The surface this antibody covers is a patch of strands and loops with a greasy middle and a charged rim. Nonpolar side chains on the strands form the middle, while acidic and basic residues crowd the loops around it. It belongs to a reductase C-terminal domain-containing protein from Mycobacteriales, and the sequence used may be only one domain of it. The binder is an Fv, made of VH and VL. Everything below is computed: a structure prediction model's interface score, not a laboratory assay, decided how each variant was judged, and the contacts come from predicted structures too.

Target: MPWFWSNQGDLRIQIVGVSDGHDDLVVRRSEDRITVLYYRDGVLIAADTVDNPRDHNAAKRALANGQTIDREAAADIEVPLKSLVRPV

Starting binder, VH then VL: VH: EVKLVESGGGLVQPGGSRKLSCAASGFTIDIYMMAWVRQAPGKGPEWVAFIFPGINRKYYADTVTGRFTISRENAKNTLYLEMSSLRSEDTAMYYCARGLGPFLFRGVLGYWGQGTSVTVSS VL: DVVMTQTPLSLPVSLGDQASISCRSSQSLLLSNGITNLHWYLQKPGQSPKLLIYKVSNRASGVPDRFSGSGSGTDFTLKISRVEAEDLGVYFCSQSSFLPGTFGGGTKLEIK

Modelled complex:
């Protein structure tokens, strides 16, 4: 688990995939949480999160299974990313 | 084009206060992790403070904690550093910086302003 | 904090020489995802630092191929195959694998 800076107070920063080569991104944010999803040609290639293990795990699982997360619906932070996992 | 322009530096006496500004253009400031980095004469850069993109989380170097406040004003696309109780060791060029992506730590400080000089002297 | 140590502090060269600058970290910069966040900057006189190399060996946009970076773990090297006048200045290594990000003290590349 890429757990940078977990020892810098209570921040949990989690990173999956390689964002190099992205042509689009989605930012999901609330008061103390943020998720950045990176896309290339409409397909998820990476995700960065602060204090959002649900989003991180959804992205991690989608990437591990060769799947994606619906780019348009992901902009709505009220929709769980797990529910947006799609075949490529 | 990404552009960062710092202002507000100058000469100040020990114990004084200053507010630095960084006017950003070419991107929306609240979706990027933004930082202040300083460089004392003849020394390497030292990060001072950063603010997380889209959330109200901030981090300060131990050397400035309790004396400096980082903030942003999204309507003006501007980053600030309020400095109080200034000491001679705070003398430095202060740079506003942004990474290549939303998080500095996934990438690197790809964009730096020209800097604004703060000199703390009697 | 991760301490970044550069050697030499000053590197006098003739134009056309090869130059090599060393950077050591007080702990490994290799993360569990296989990424090493070690970067190099060049600061010319009177200017702000400019990104040169990121993640050990990737050249930033516009950086000539005479610049190369290498290394792993705690030991890293920046190499310039043929020094040109525009390459003179102070080189800094930096790590962003751990908070706070830290910089080396610099290596001044200057004419003999």
């Amino acid at each position: 688990m890429p757990w940078f800076w977990s020892n810098q107070g209570d921040l949990r920063i989690q990173i999956v995939g390689v964002s190099d080569g992205h042509d689009d991104l989605v930012v999901r944010r609330s008061e103390d949480r943020i998720t950045v999803l990176y896309y290339r040609d409409g397909v998820l290639i990476a995700a960065d999160t602060v204090d959002n293990p649900r989003d991180h795990n959804a992205a991690k699982r989608a990437l591990a299974n060769g799947q994606t997360i619906d780019r348009e619906a992901a902009a709505d932070i009220e929709v769980p990313l797990k529910s947006l996992v799609r075949p490529v | 084009e990404v552009k960062l322009v710092e202002s507000g530096g100058g000469l100040v006496q020990p114990g004084g206060s200053r507010k630095l500004s960084c006017a950003a253009s070419g991107f929306t400031i609240d979706i990027y992790m933004m930082a202040w980095v300083r460089q004392a004469p003849g020394k390497g850069p030292e990060w001072v403070a950063f603010i997380f993109p889209g959330i109200n989380r901030k981090y300060y170097a131990d050397t400035v904690t309790g004396r400096f406040t980082i903030s942003r004003e999204n309507a003006k696309n501007t980053l600030y550093l309020e400095m109080s109780s200034l000491r001679s060791e705070d003398t430095a060029m202060y740079y506003c910086a942004r990474g290549l992506g939303p998080f500095l730590f996934r990438g690197v400080l790809g964009y730096w302003g020209q800097g604004t000089s703060v000199t703390v002297s009697s | 904090d991760v301490v970044m140590t550069q050697t030499p502090l000053s590197l006098p060269v003739s134009l056309g020489d090869q130059a090599s600058i060393s950077c050591r970290s007080s702990q490994s910069l290799l993360l569990s995802n296989g990424i090493t966040n070690l970067h190099w900057y060049l600061q010319k006189p009177g200017q702000s630092p400019k990104l040169l190399i990121y993640k050990v060996s990737n050249r930033a946009s516009g950086v000539p191929d005479r610049f190369s970076g290498s290394g792993s773990g705690t030991d890293f090297t920046l190499k310039i195959s043929r020094v040109e006048a525009e390459d003179l200045g102070v080189y800094f290594c930096s790590q962003s694998s751990f908070l706070p990000g830290t910089f080396g003290g610099g290596t001044k590349l200057e004419i003999k």

Binder residues carry a VH or VL label and are numbered sequentially along each chain; residues without a label belong to the target.

In the starting model, VH did most of the work. VH F52 packed on L11, I13 and V50, and VH F103 on I34, V36, D48 and V50. Around them, VH D30 paired with R29, VH R57 with D10 and D51, and VH R106 with D48. VL added a salt bridge from VL K55 to D20. Each step below was compared with the best design so far, called the reference.

The first step combined VH R57→M, VL L31→Y and VL L99→Q. With these edits in place, the binder was predicted to underperform the reference, which stayed as it was. VH R57 had bridged D10 and D51 and packed on L11; VL L31 had no steady contact, and VL L99 only grazed W5 and Q8. The variant's pose was too uncertain to read new contacts. Methionine carries no charge, so losing the salt bridges may have contributed, but the edits were not separated.

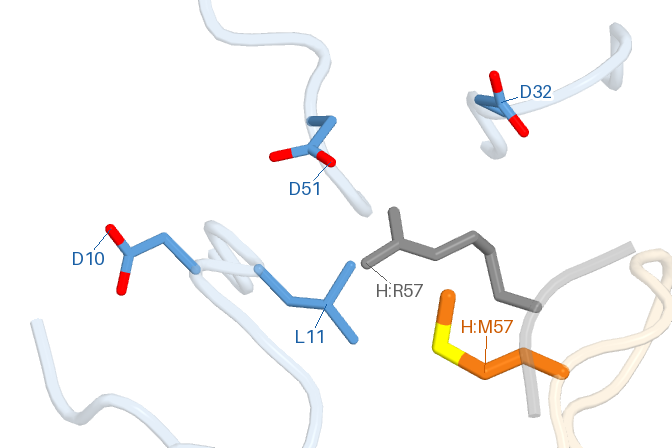
Close-up of VH R57→M, with the old side chain in gray, the new one in orange and target residues D10, L11, D32 and D51 in blue. These views use one predicted model apiece and draw its polar contacts as dashes; the text counts only contacts that most of the models share.

The next step paired VH G101→Q with VL S32→N. Predicted binding rose sharply, and both edits were carried into a new reference. Neither G nor Q at VH 101 touched the target steadily, while VL N32 packed on P2, where the serine had made no steady contact. The whole pose also shifted: VH F103 gained V27 and a backbone H-bond to Y38 but let go of D48 and V50, and VH F105 picked up I34. The contacts do not show which edit mattered more.

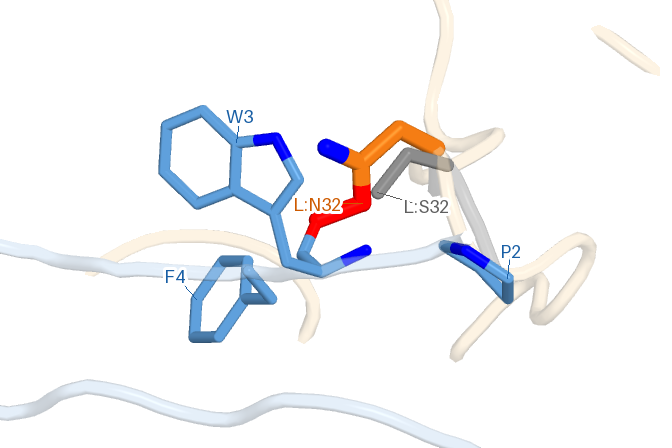
Close-up of VL S32→N near target residues P2, W3 and F4, with the old binder laid onto the new pose.

Then came VH G54→S, VH R57→Q and VH F105→Y together. The variant was modelled as binding far less avidly than the reference, which was kept. In the reference, VH G54 made a backbone H-bond to R29, VH R57 bridged D51 and H-bonded to the backbone of D10, and VH F105 packed on I34, D48, T49 and V50. No dependable pose emerged for the variant. Glutamine is polar but uncharged and could not replace the salt bridge, a possible factor among three edits.

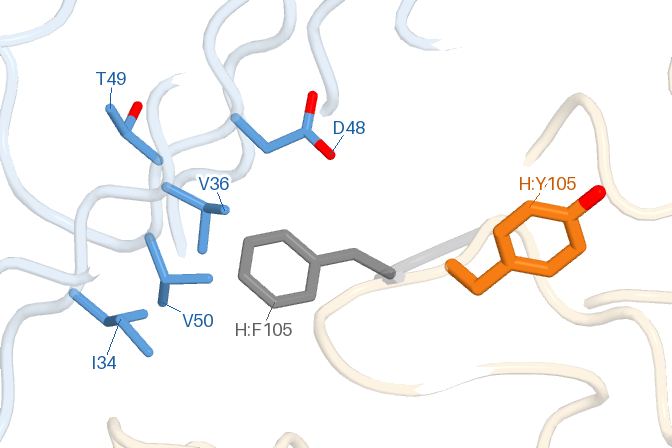
Close-up of VH F105→Y beside target residues I34, V36, D48, T49 and V50, with the variant laid onto the earlier design's pose.

The following step joined VH I55→Y to VL G34→E. Its predicted affinity declined, and the reference did not change. VH Y55 kept the isoleucine's packing on D32, R33, I34 and V50, and added packing and an H-bond to D51. VL 34 had no steady contact before or after, but neighboring VL N33 lost its H-bond to the backbone of G17. That loss may have outweighed the gain at D51, though the pair cannot be untangled.

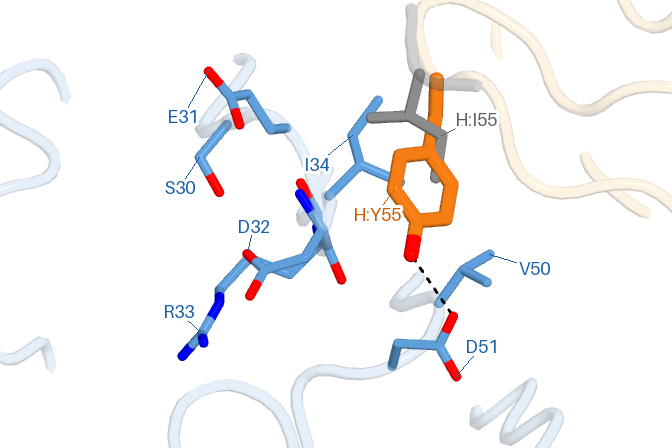
Close-up of VH I55→Y among target residues S30, E31, D32, R33, I34, V50 and D51.

VH I55→P was tried alone. Engagement with the target was predicted to be severely impaired, so the reference stood. The isoleucine had packed on D32, R33, I34 and V50; with proline, the model gave no trustworthy placement. Proline's smaller side chain offers less nonpolar surface, which may be part of the reason.

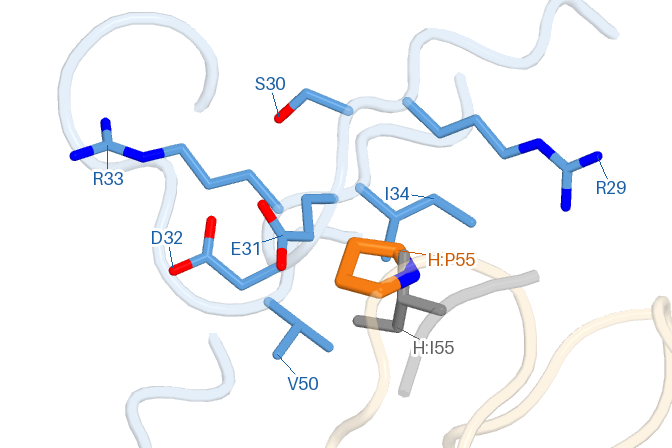
Close-up of VH I55→P near target residues R29, S30, E31, D32, R33, I34 and V50, with the variant laid onto the earlier design's pose.

VH G54→Y and VL N32→V were made together. The variant was expected to match the reference, which was retained. VH Y54 kept the backbone H-bond to R29 and added packing on V27, R29 and I34, while VL V32 still packed on P2. Elsewhere, VH D30 lost its salt bridge with R29 and VH F103 lost I34. The new aromatic contacts and these losses may have roughly cancelled.

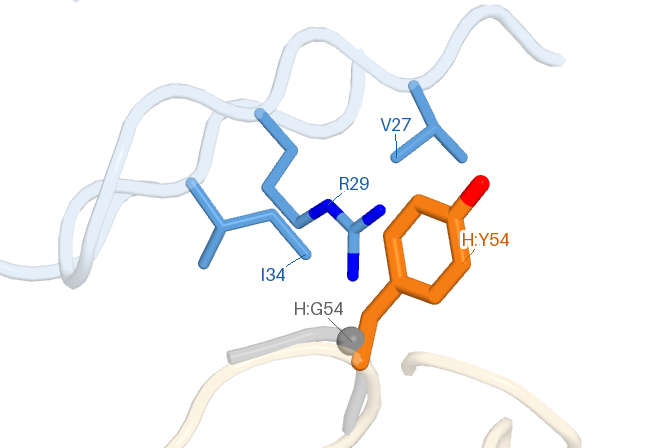
Close-up of VH G54→Y with target residues V27, R29 and I34.

VH F103→V was another lone edit. Predicted binding dropped, and the reference was unchanged. The phenylalanine had packed on V27, I34 and V36 and made a backbone H-bond to Y38; valine held only V36. The likely reason is size, since valine is too small to cover as much of the nonpolar patch.

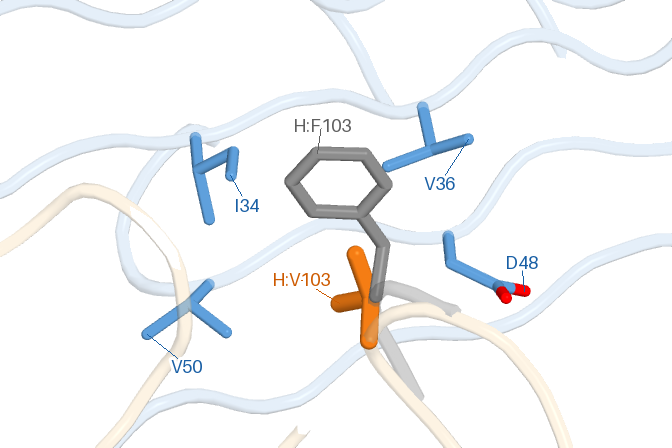
Close-up of VH F103→V near target residues I34, V36, D48 and V50, with the old binder laid onto the new pose.

Three edits followed at once: VH D30→T, VH F103→W and VH F105→P. By prediction, the variant held level with the reference and did not replace it. VH T30 only brushed R29 and lost the salt bridge. VH W103 packed on L25, V27, I34 and V36, without the backbone H-bond to Y38. VH P105 kept D48 and V50 but dropped I34 and T49. The larger aromatic at 103 may have offset losses elsewhere.

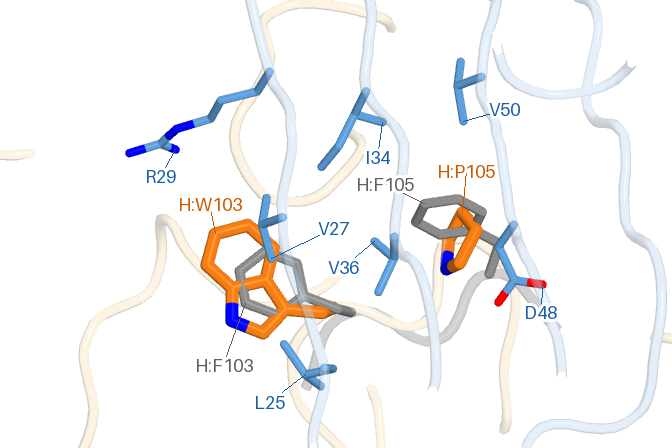
Close-up of VH F103→W and VH F105→P, with target residues L25, V27, R29, I34, V36, D48 and V50.

VH F52→G came with VH L104→D. This binder was predicted to fall far short of the reference, which remained in place. VH F52 had packed on L11, I13 and V50, whereas VH L104 had no steady contact. The variant had no reliable pose. Glycine has no side chain to fill the space left by the phenylalanine, a plausible cause, although the new charge at 104 was not tested separately.

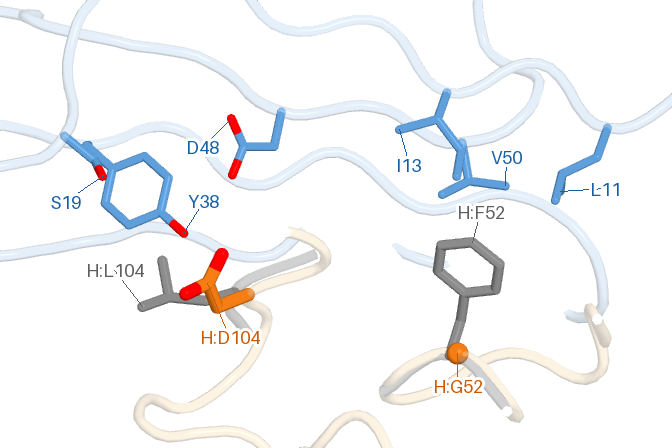
Close-up of VH F52→G and VH L104→D near target residues L11, I13, S19, Y38, D48 and V50.

VH F105→L was tested by itself. The variant was predicted to bind more avidly than the reference, and became the new one. VH L105 kept I34, D48 and T49, exchanged V50 for V36, and VH I55 gained E31. VH F103 lost its backbone H-bond to Y38. The nonpolar leucine seemingly suits this spot without needing an aromatic ring.

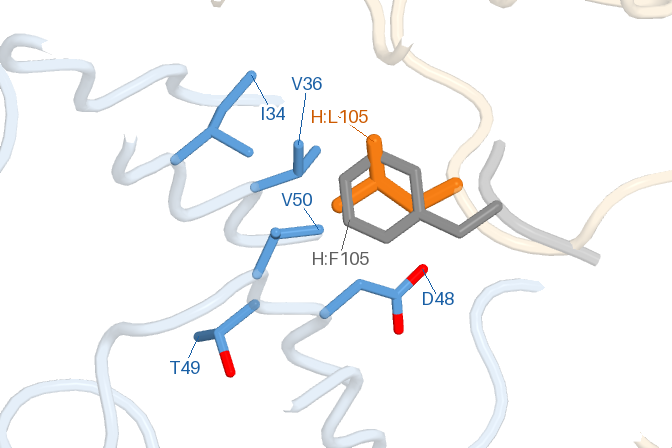
Close-up of VH F105→L with target residues I34, V36, D48, T49 and V50.

VH F52→L and VL L99→I went in together. Predicted affinity fell, leaving the reference as before. VH L52 kept V50 but lost L11 and I13. VL I99 packed on Q8, where the leucine had only skimmed F4, L11 and I13. VH R57 gained packing on D32 and an H-bond to its backbone, but VH Y59 lost L11 and VH L105 lost V36 and T49. Leucine's smaller bulk at 52 may explain part of the decline.

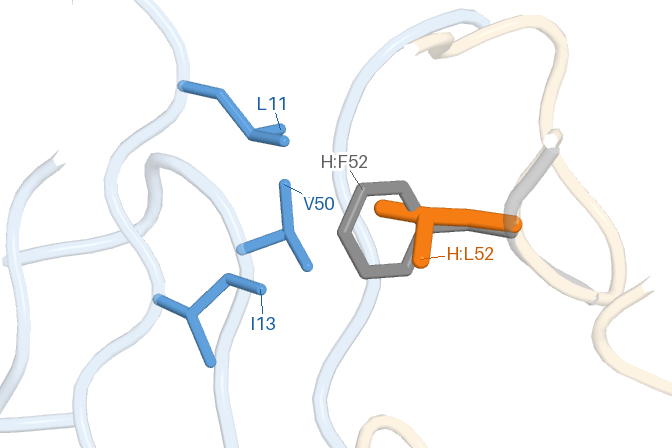
Close-up of VH F52→L with target residues L11, I13 and V50.

Next were VH Y59→F, VH R106→N and VL L99→Y. If the binder took on all three, its engagement was predicted to be badly impaired; the reference was kept. VH F59 held L11 but lost Q8. VH R106 had packed on I15 and bridged D48, while N106 made no steady contact. VL Y99 packed on I13. VH I55 also lost E31, and VH L105 lost I34 and V36. Uncharged asparagine cannot form the salt bridge, one possible contributor among the three.

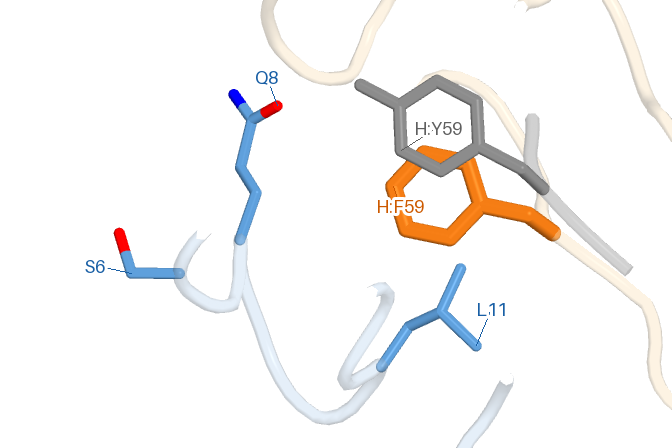
Close-up of VH Y59→F with target residues S6, Q8 and L11.

The set VH G107→P, VL I35→T and VL N37→Q was then tried. It was predicted to outperform the reference, and all three edits were carried forward. VL T35 packed on V18 just as the isoleucine had, and positions VH 107 and VL 37 had no steady contact before or after. The contacts do not explain the gain, nor say which edit brought it.

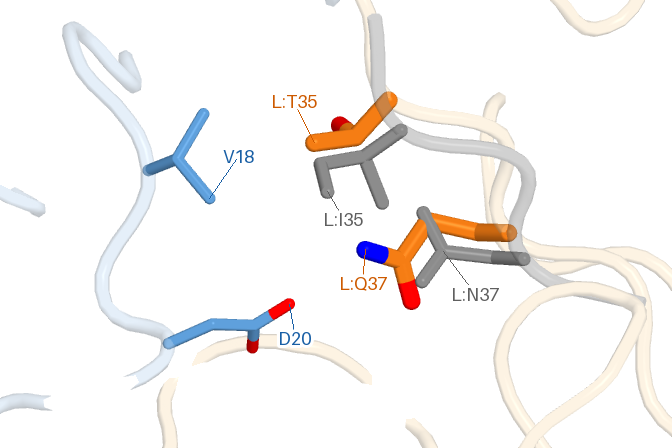
Close-up of VL I35→T and VL N37→Q with target residues V18 and D20.

VL L31→W was a single edit. Predicted binding stayed level, and the reference was not replaced. The leucine had no steady contact, whereas the tryptophan packed on F4. The added aromatic contact apparently counted for little.

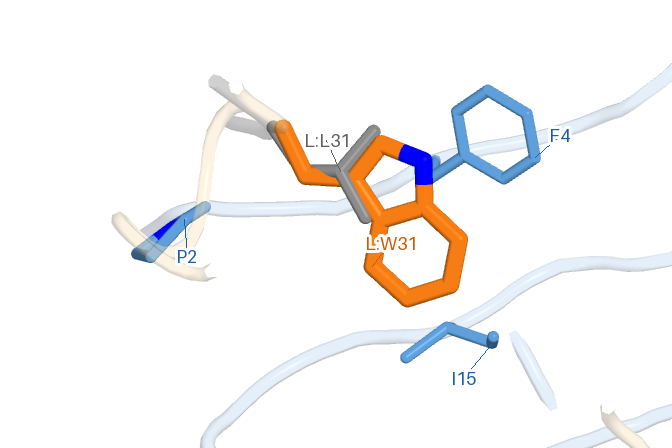
Close-up of VL L31→W with target residues P2, F4 and I15.

VH R57→E reversed a charge and nothing else. The variant was predicted to bind far less avidly, so the reference held. VH E57 still packed on L11 and V50, but the arginine's salt bridge with D51 was gone, and the new negative charge sat close to D32 and D51. VH L105 also lost V36. Repulsion between like charges is the probable reason.

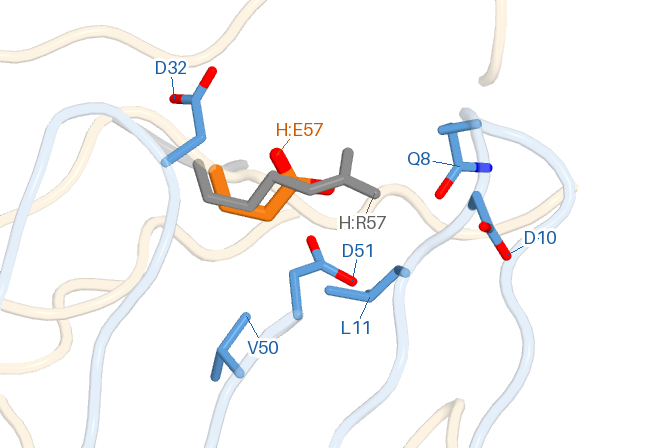
Close-up of VH R57→E among target residues Q8, D10, L11, D32, V50 and D51.

VH I55→L was combined with VL N32→G. Predicted affinity declined, and the reference stayed. VH L55 kept D32, R33, I34 and V50 but lost E31; VL N32 had only grazed M1, and glycine made no steady contact. VH L105 gained V50 and VL L99 gained I13, so the contacts only partly account for the result.

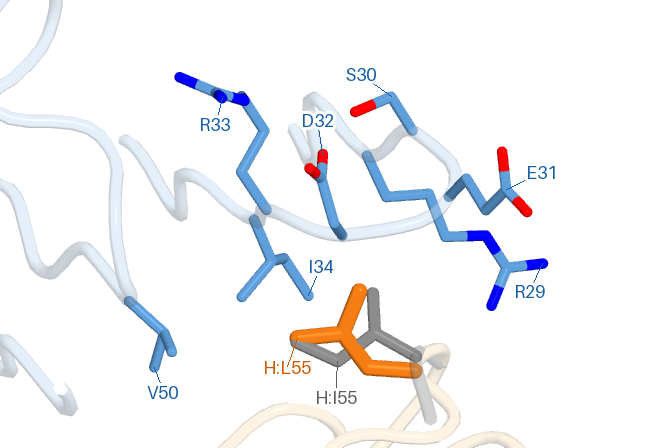
Close-up of VH I55→L near target residues R29, S30, E31, D32, R33, I34 and V50.

VH F52→T was made alone. The binder was predicted to fare much worse than the reference, which was left unchanged. Packing on L11, I13 and V50 shrank to a marginal touch on L11. VH F103 gained V36, and VH L105 gained I13 and V50 while losing I34 and V36. Threonine is smaller and more polar, a poor match for this nonpolar pocket.

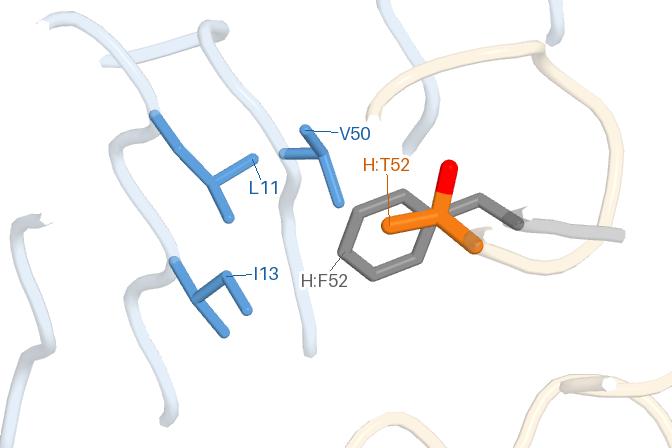
Close-up of VH F52→T with target residues L11, I13 and V50.

VH F52→V was paired with VH G54→E. Predicted binding dropped steeply, and the reference was kept. It had relied on VH F52 against L11, I13 and V50, and on the backbone H-bond from VH G54 to R29. The variant gave no pose firm enough to interpret. Valine's smaller side chain may have left the nonpolar patch underfilled, but the contribution of glutamate is unknown.

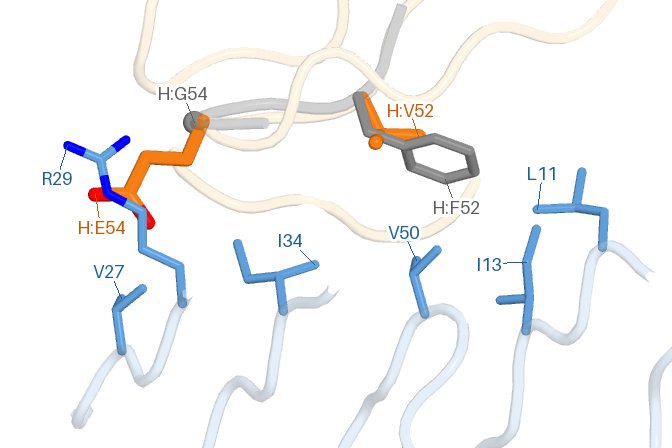
Close-up of VH F52→V and VH G54→E near target residues L11, I13, V27, R29, I34 and V50, with the variant laid onto the earlier design's pose.

The best design overall was therefore the reference set by VH G107→P, VL I35→T and VL N37→Q, which also carried VH G101→Q, VH F105→L and VL S32→N. It was predicted to bind far better than the starting binder.

Final binder, VH then VL: VH: EVKLVESGGGLVQPGGSRKLSCAASGFTIDIYMMAWVRQAPGKGPEWVAFIFPGINRKYYADTVTGRFTISRENAKNTLYLEMSSLRSEDTAMYYCARGLQPFLLRPVLGYWGQGTSVTVSS VL: DVVMTQTPLSLPVSLGDQASISCRSSQSLLLNNGTTQLHWYLQKPGQSPKLLIYKVSNRASGVPDRFSGSGSGTDFTLKISRVEAEDLGVYFCSQSSFLPGTFGGGTKLEIK

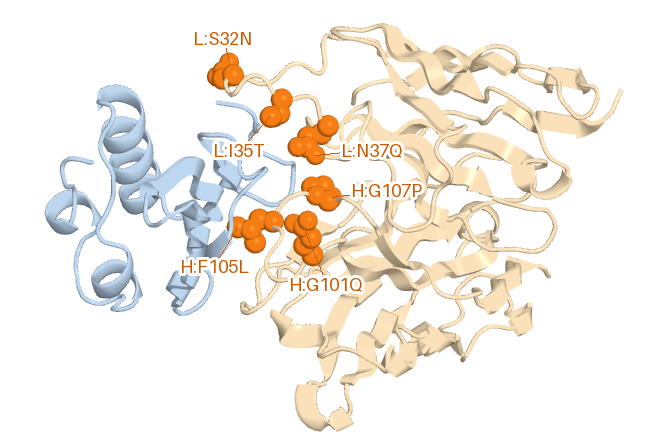
The whole final complex, with the target in pale blue, the binder in pale orange and the side chains that differ from the start as orange spheres.

For this target, the predictions favored a VH-led interface with a large aromatic at its center. VH 52 wanted phenylalanine against L11, I13 and V50: threonine alone fared far worse, and glycine, leucine and valine each appeared in losing sets. VH 103 also favored aromatic bulk over V27 and I34; valine alone lost ground, while tryptophan was tolerated within a mixed set. At VH 105, leucine beat phenylalanine directly.

VH 55 favored isoleucine. Proline alone was strongly disfavored, and tyrosine and leucine lost in combinations. VH 57 favored a positive charge facing D51: glutamate alone was strongly disfavored, and the sets with methionine or glutamine also lost. An acid there is the clearest thing to avoid.

Other lessons are softer. VH G54 and its backbone H-bond to R29 are a sensible default, though tyrosine was tolerated in a pair. The VH D30 salt bridge with R29 looked helpful but not essential, since sets without it held level. VH Y59 and R106 are best left alone, as changing them together with VL 99 was costly. On VL, N33 to the backbone of G17 and K55 to D20 are contacts worth keeping, though neither residue was itself varied. The gains that came with VH 101 and 107 and VL 32, 35 and 37 arrived in groups, so testing those edits singly would be a useful next move.